Side-chain changes in a minibinder directed at a 4-oxalocrotonate tautomerase family protein

The target is a 4-oxalocrotonate tautomerase family protein from Actinomycetes, or possibly one domain of it. The site comprises its N-terminal strand, the loop and helix that follow, and a loop and helical stretch near its C-terminus. The binder has 84 residues.

Target sequence: MPFIQVKVIENVFSDDQKQEMIRNLTDAMVGIEGENMRPVTWCVVEEVRSGSWGIAGNPLSTADVKALAAGVSA

Starting binder sequence: GGLIMLLIITVIIDDEDDDVYIRAVFEFYLRVDEDGRKYLEGSLVIRASKDGEEKTVRYIARARNYKEAFDIIVERIRKEKELV

A model of the two together, with the target as the first chain:
């Protein structure tokens, strides 16, 4: 039973983007495991509250991440 | 450049019929290249076991966007599943 969990900072990705993650990751996993595994493939997208995610002891806000992420998809 | 983690992806595959267990954790970081272009750099740690024998493999990958990063994750997991 494949299980996929994605953690992101709150409001960095839109609802449409998070739903796209679920579809794309599930499709890719089923491509590995076979279509018979689709009904038992879980994909969960969890949001972490702005300011509750840190690296090197430095809390990250949604605003910090959005400012840096704006160019990633270009 | 500053290091900002954008997302963590955890994938678990448990195949009891073949006695295979895979746990992969992929961390995406936002980076900026020398031209000021933003990209994702990922660190993937895959723990795989078969018949009680465990190994850990680590990968570094670079992606232009989160969709490409997802494709990279899946390909690396597929490769490790084939090798177990």
């Amino acid at each position: 039973m494949p299980f996929i969990q994605v953690k992101v900072i709150e409001n960095v990705f839109s609802d449409d983007q998070k739903q796209e993650m679920i579809r794309n990751l599930t499709d890719a996993m089923v491509g590995i495991e076979g279509e018979n595994m689709r009904p038992v493939t879980w994909c969960v997208v969890e949001e972490v509250r702005s300011g509750s995610w840190g690296i090197a002891g430095n809390p990250l806000s949604t605003a910090d991440v959005k400012a840096l992420a704006a160019g990633v998809s270009a | 450049g500053g290091l900002i983690m954008l997302l963590i992806i955890t994938v678990i595959i448990d195949d009891e019929d073949d006695d295979v267990y895979i746990r992969a954790v992929f961390e995406f970081y936002l980076r900026v290249d020398e031209d000021g272009r933003k990209y994702l750099e990922g660190s993937l740690v895959i723990r795989a076991s078969k018949d009680g024998e465990e190994k850990t493999v680590r990968y570094i990958a670079r992606a232009r966007n989160y969709k490409e990063a997802f494709d990279i994750i899946v390909e690396r997991i597929r490769k490790e599943k084939e090798l177990v």

All structures and binding outcomes here come from computation, not measurement. Target residues are labelled as such, and all others belong to the binder.

In the starting model, the binder's first strand pairs with the target's, with backbone hydrogen bonds from I8, T10, I12 and D14 to target K7, Q5, F3 and M1, respectively. The binder's helix lies against target M21, L25, A28 and I32, while its second and third strands reach target L68 and V72. Each step modifies the running best, initially the starting design.

Step 1. Predicted affinity for the target after D14A and N65L: reduced. A14 keeps the backbone bond to target M1, and loop residue 65 goes from grazing target V72 and S73 to resting against the valine. These contacts do not explain the decline, which cannot be assigned to either change. Both are dropped.

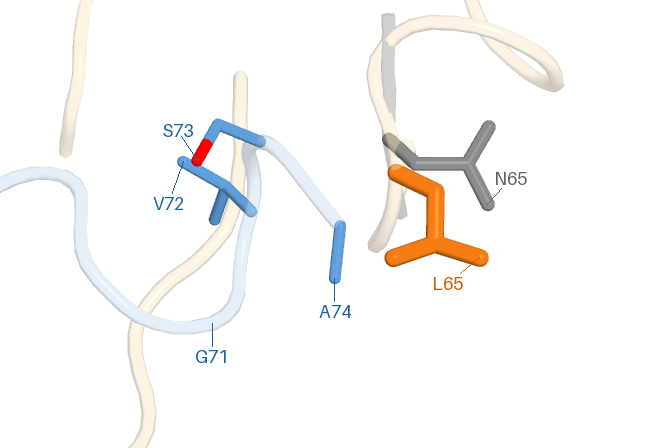
N65L beside target V72 and S73, with the old side chain gray, the new one orange and target residues blue. Here and below, any dashes link polar atoms that lie close in one sampled model; the text counts only contacts that most of the models share.

Step 2. The V11I variant's predicted affinity is seemingly about that of the running best. The longer side chain, on the first strand, keeps its contact with target I4 and adds target M29. Elsewhere, L30 meets target A69 and K67 forms a salt bridge with target E20. The additions bring no clear benefit, and V11 stays.

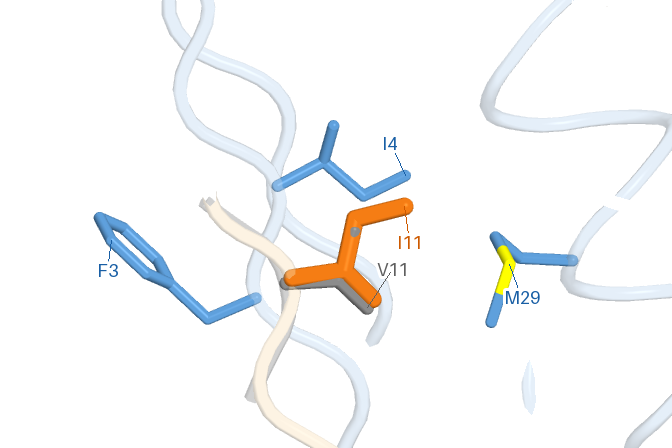
V11I with target F3, I4 and M29.

Step 3. What R78A does, basically, is leave modelled binding as it was. Both arginine and alanine touch target I32 from this helix position, suggesting that length and charge matter little here. L6 also gains contact with target F13. The change is not kept.

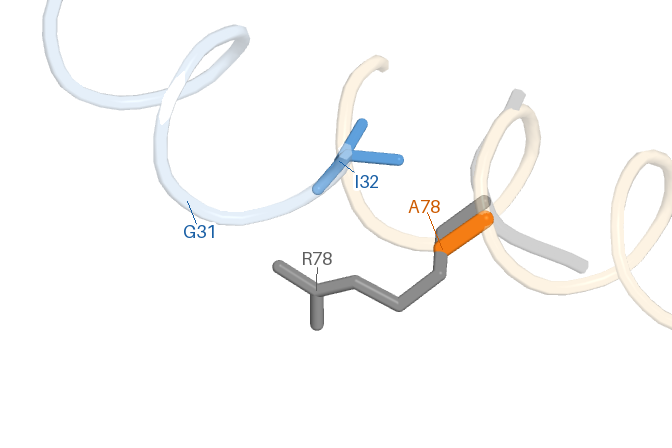
R78A with target G31 and I32.

Step 4. As for K67P, the variant is expected to bind much like the running best. Lysine only brushes target N24, and proline has no lasting partner. Proline usually disrupts helices but may be tolerated near the start of one. K67 stays.

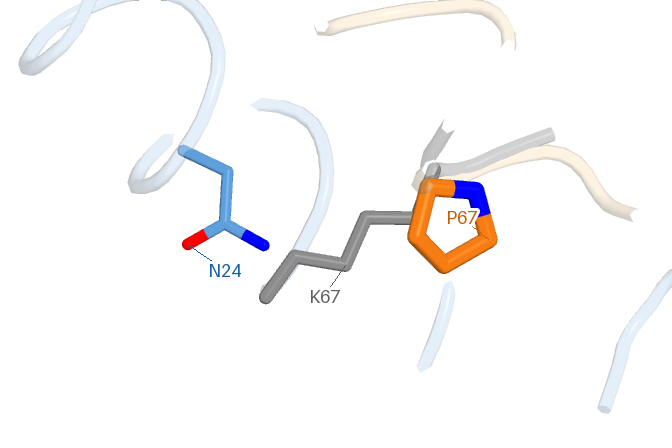
K67P with target N24.

Step 5. Computed affinity after K38N: improved. This third-strand residue trades contact with target V72 for target A69, and the shorter, neutral amide may sit more comfortably against that small nonpolar residue. L6 meets target F13 and K67 pairs with target E20, although each contact has appeared before without benefit. The variant becomes the running best.

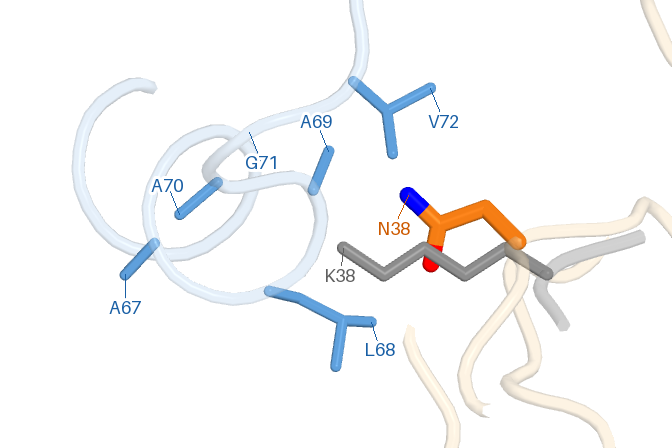
K38N with the target stretch around A69 and V72.

Step 6. With M5P and I12T, predicted affinity appears lower than that of the running best. P5 still touches target W53, but neighbouring L3 and I4 lose target I55 and V65, respectively. T12 keeps its backbone bond to target F3 but no longer lies against that residue. New contacts from I13 to target P2 and from I77 to target I32 do not compensate. Either proline's constraint on the strand or threonine's polarity beside an aromatic ring could be responsible, and neither is kept.

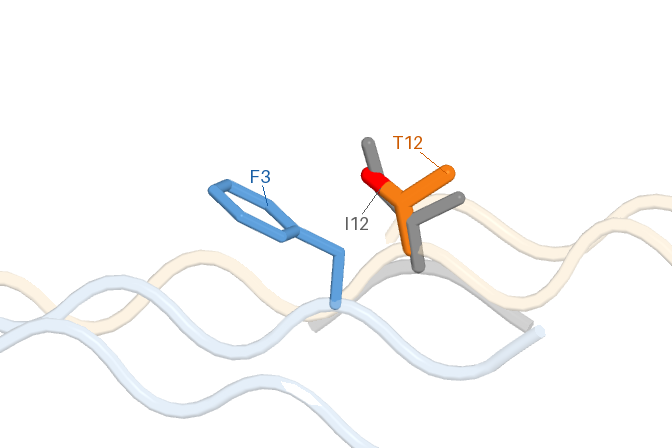
I12T with target F3.

Step 7. What V74F and K81R do together is boost predicted binding. On the binder's helix, valine reaches only target A28 and I32, whereas phenylalanine also reaches target I4, L25 and M29, apparently filling a hydrophobic hollow between the target's strand and helix. R81 preserves the salt bridge to target E33 and shifts its packing to target I32. I77 also meets that isoleucine, while Y66 loses a hydrogen bond to target E20. Burial of the ring is a plausible cause, but the two changes are not tested apart. Both join N38 in the running best.

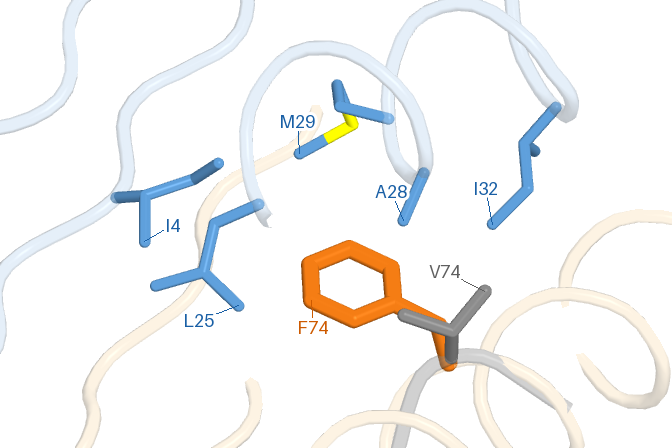
V74F with target I4, L25, A28, M29 and I32.

Step 8. Regarding T10V, the binder is predicted to hold the target more loosely. Valine replaces threonine's hydroxyl with a methyl group and retains the backbone bond to target Q5, while V32 loses target V72. The hydroxyl may better suit a polar glutamine neighbour, but the contacts show no such side-chain interaction. T10 stays.

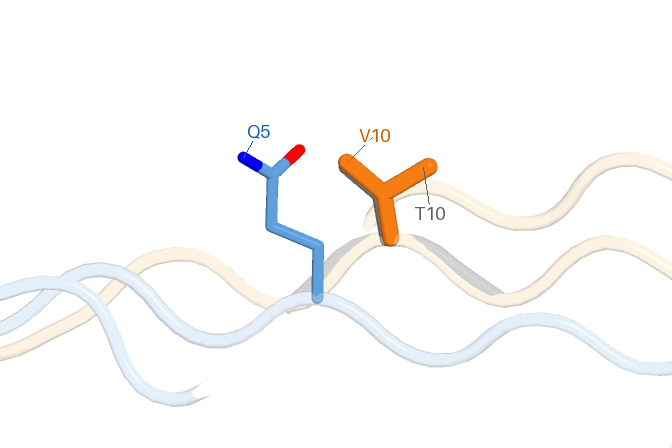
T10V with target Q5.

Step 9. Modelled affinity after G42A: greatly reduced. Neither residue has a stable target contact from this third-strand position, yet I4 loses target D64 and V65, and L6 loses target F13. The effect is presumably indirect, perhaps because the binder's fold has no room for an added methyl group. G42 stays.

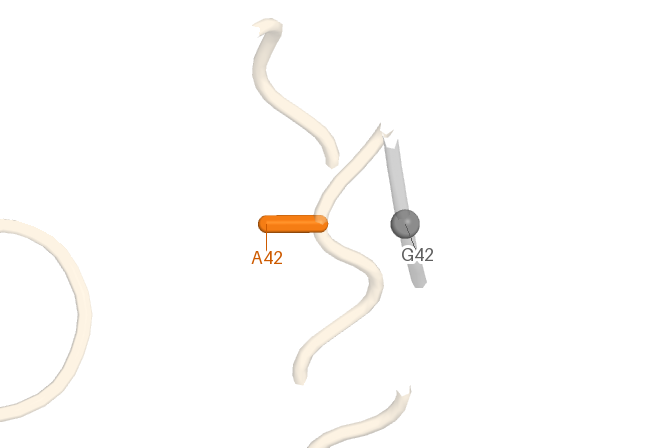
G42A, with no target residue near enough to be drawn.

Step 10. The variant carrying I12T and N38K seems, by prediction, to have lower affinity than the running best. T12 again keeps the backbone bond to target F3 while giving up the packing. The restored lysine touches target A69, as asparagine does, and also lies against target L68 and hydrogen-bonds to its backbone. However, V32 loses target L68 and I4 loses target D64. Because N38K reverses an earlier gain, the decline cannot be pinned on I12T. Both are dropped.

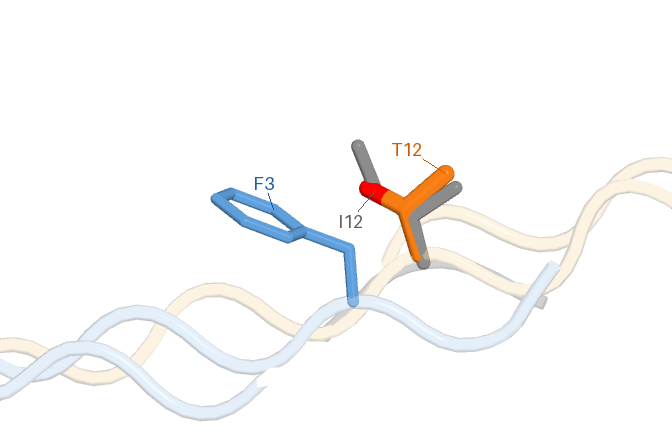
I12T beside target F3.

Step 11. The effect of L30R and Y66G is to reduce expected binding sharply. On the second strand, leucine's contact with target L68 gives way to an arginine that only skims target A69. In the helix, glycine removes the ring that covers target F13 and M21. L6 and V32 also lose hydrophobic contacts. Two nonpolar patches are disturbed at once, and glycine may also loosen the helix, so each change's share is unknown. Neither is kept.

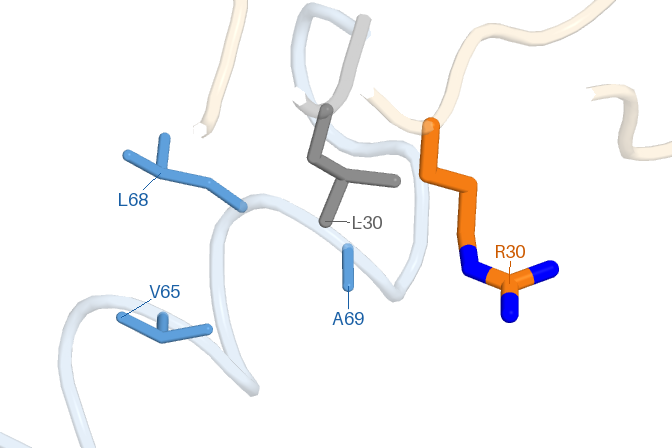
L30R with target V65, L68 and A69.

Step 12. In the case of I8P, the binder is predicted to bind far more loosely. Proline still touches target W53 and adds target I9 and L60, but it has no amide hydrogen, and its backbone bond to target K7 is gone. The binder shifts, T10 now bonds to target K7, and I4 loses target D64, V65 and L68. This suggests that the paired strands slip out of register. I8 stays.

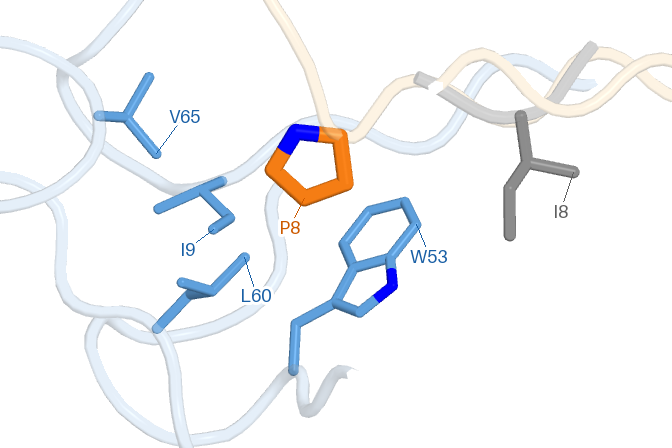
I8P with target I9, W53 and L60, the old binder superimposed on the new pose.

Step 13. Predicted affinity after I77V: essentially unchanged. The smaller helix residue still reaches target I32, and L3 regains target I55. Isoleucine's extra carbon appears dispensable, but the change is not carried forward.

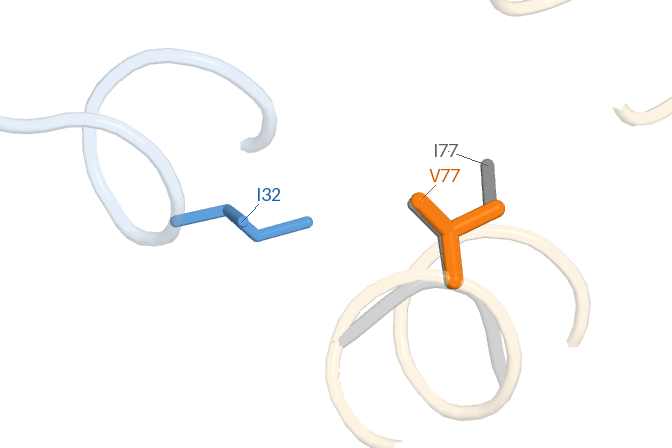
I77V with target I32.

Step 14. Seemingly, the I8A variant's computed affinity is about level with that of the running best. Alanine retains both the backbone bond to target K7 and the contact with target W53, although V32 loses target V72. Set beside I8P, this implies that position 8 depends more on backbone pairing than on side-chain bulk. The running best stands.

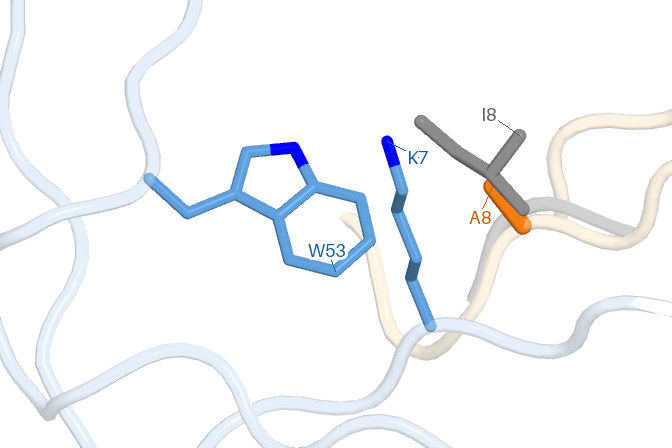
I8A with target K7 and W53.

Step 15. What L7M does is leave predicted binding roughly where it was. From the first strand, methionine keeps target F13 and adds target V8. Meanwhile N38 gains target V72 and F74 loses target I4. Either hydrophobic side chain seems to serve, and L7 stays.

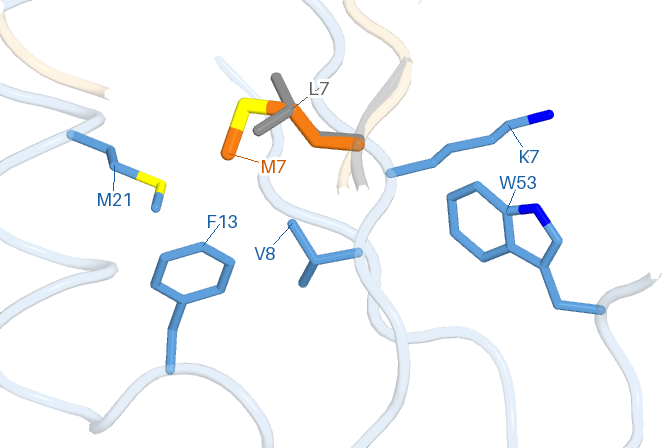
L7M with target V8, F13 and their neighbours.

Step 16. As for I12V, the variant is modelled to bind about as tightly as the running best. Valine preserves both the backbone bond and the packing with target F3. Similarly shaped threonine loses that packing, which suggests that the contact needs nonpolar character more than size. I12 stays.

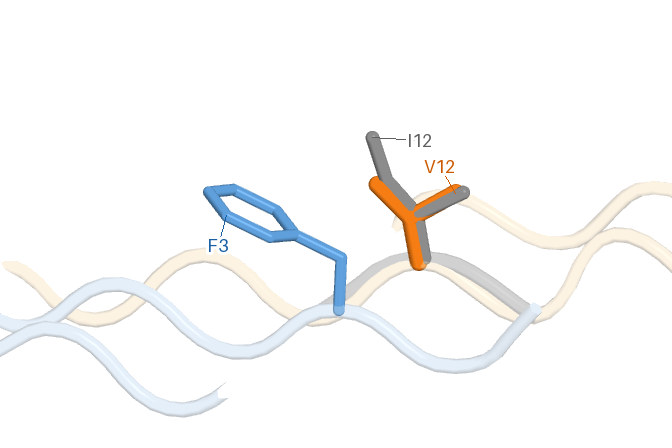
I12V with target F3.

Step 17. Expected affinity after L30Q: reduced. Glutamine touches target A69 instead of target L68, while Y29 loses target I55 and V32 loses target L68 and V72. A polar residue here probably unsettles the surrounding hydrophobic cluster, consistent with the variant containing L30R. L30 stays.

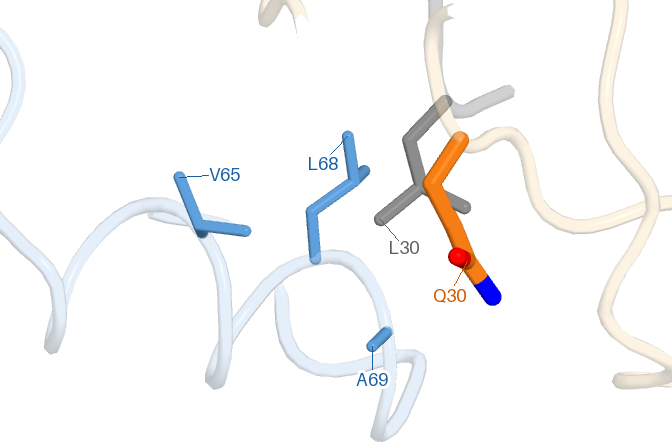
L30Q with target V65, L68 and A69.

Step 18. With T10V and V20I, predicted affinity appears to fall below that of the running best. The backbone bond to target Q5 persists, and second-strand position 20 has no regular target partner before or after. I4 loses target D64 and V32 loses target V72. T10V could account for the result, given step 8, and V20I does not rescue it. Both are dropped.

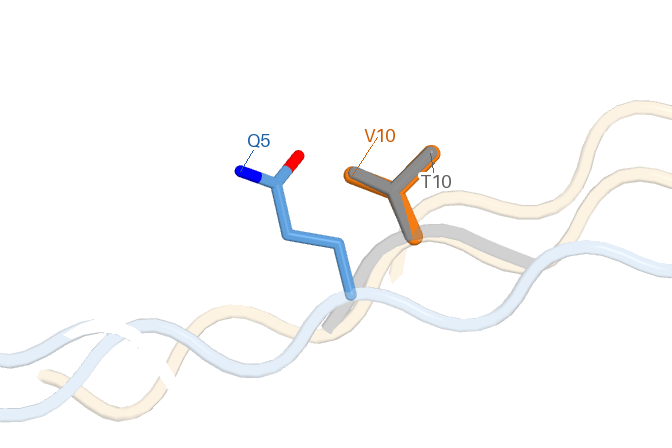
T10V beside target Q5.

The best design overall is that of step 7, carrying K38N, V74F and K81R. It is predicted to bind far better than the starting design, and its interface is modelled with confidence.

Final binder sequence: GGLIMLLIITVIIDDEDDDVYIRAVFEFYLRVDEDGRNYLEGSLVIRASKDGEEKTVRYIARARNYKEAFDIIFERIRKERELV

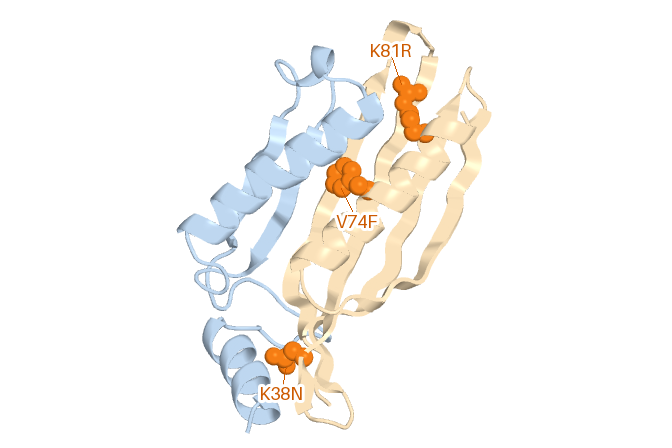
The final complex, with the target pale blue, the binder pale orange and side chains that differ from the start as orange spheres.

Against this target, the predictions favor a strand that pairs through binder positions 8, 10, 12 and 14, flanked by hydrophobic contacts. Position 8 accepts isoleucine or alanine, position 10 prefers threonine to valine, and position 12 takes isoleucine or valine against target F3. On the helix, they favor the combination of phenylalanine at 74, among target L25, M29 and I32, and arginine at 81, beside target E33. Toward the target's C-terminal helix, they favor leucine at 30 and asparagine over lysine at 38. They disfavor proline at 8, a polar residue at 30 and even alanine in place of G42. Keeping M5 against target W53 and Y66 against target F13 and M21 is also prudent, although that evidence comes only from paired changes.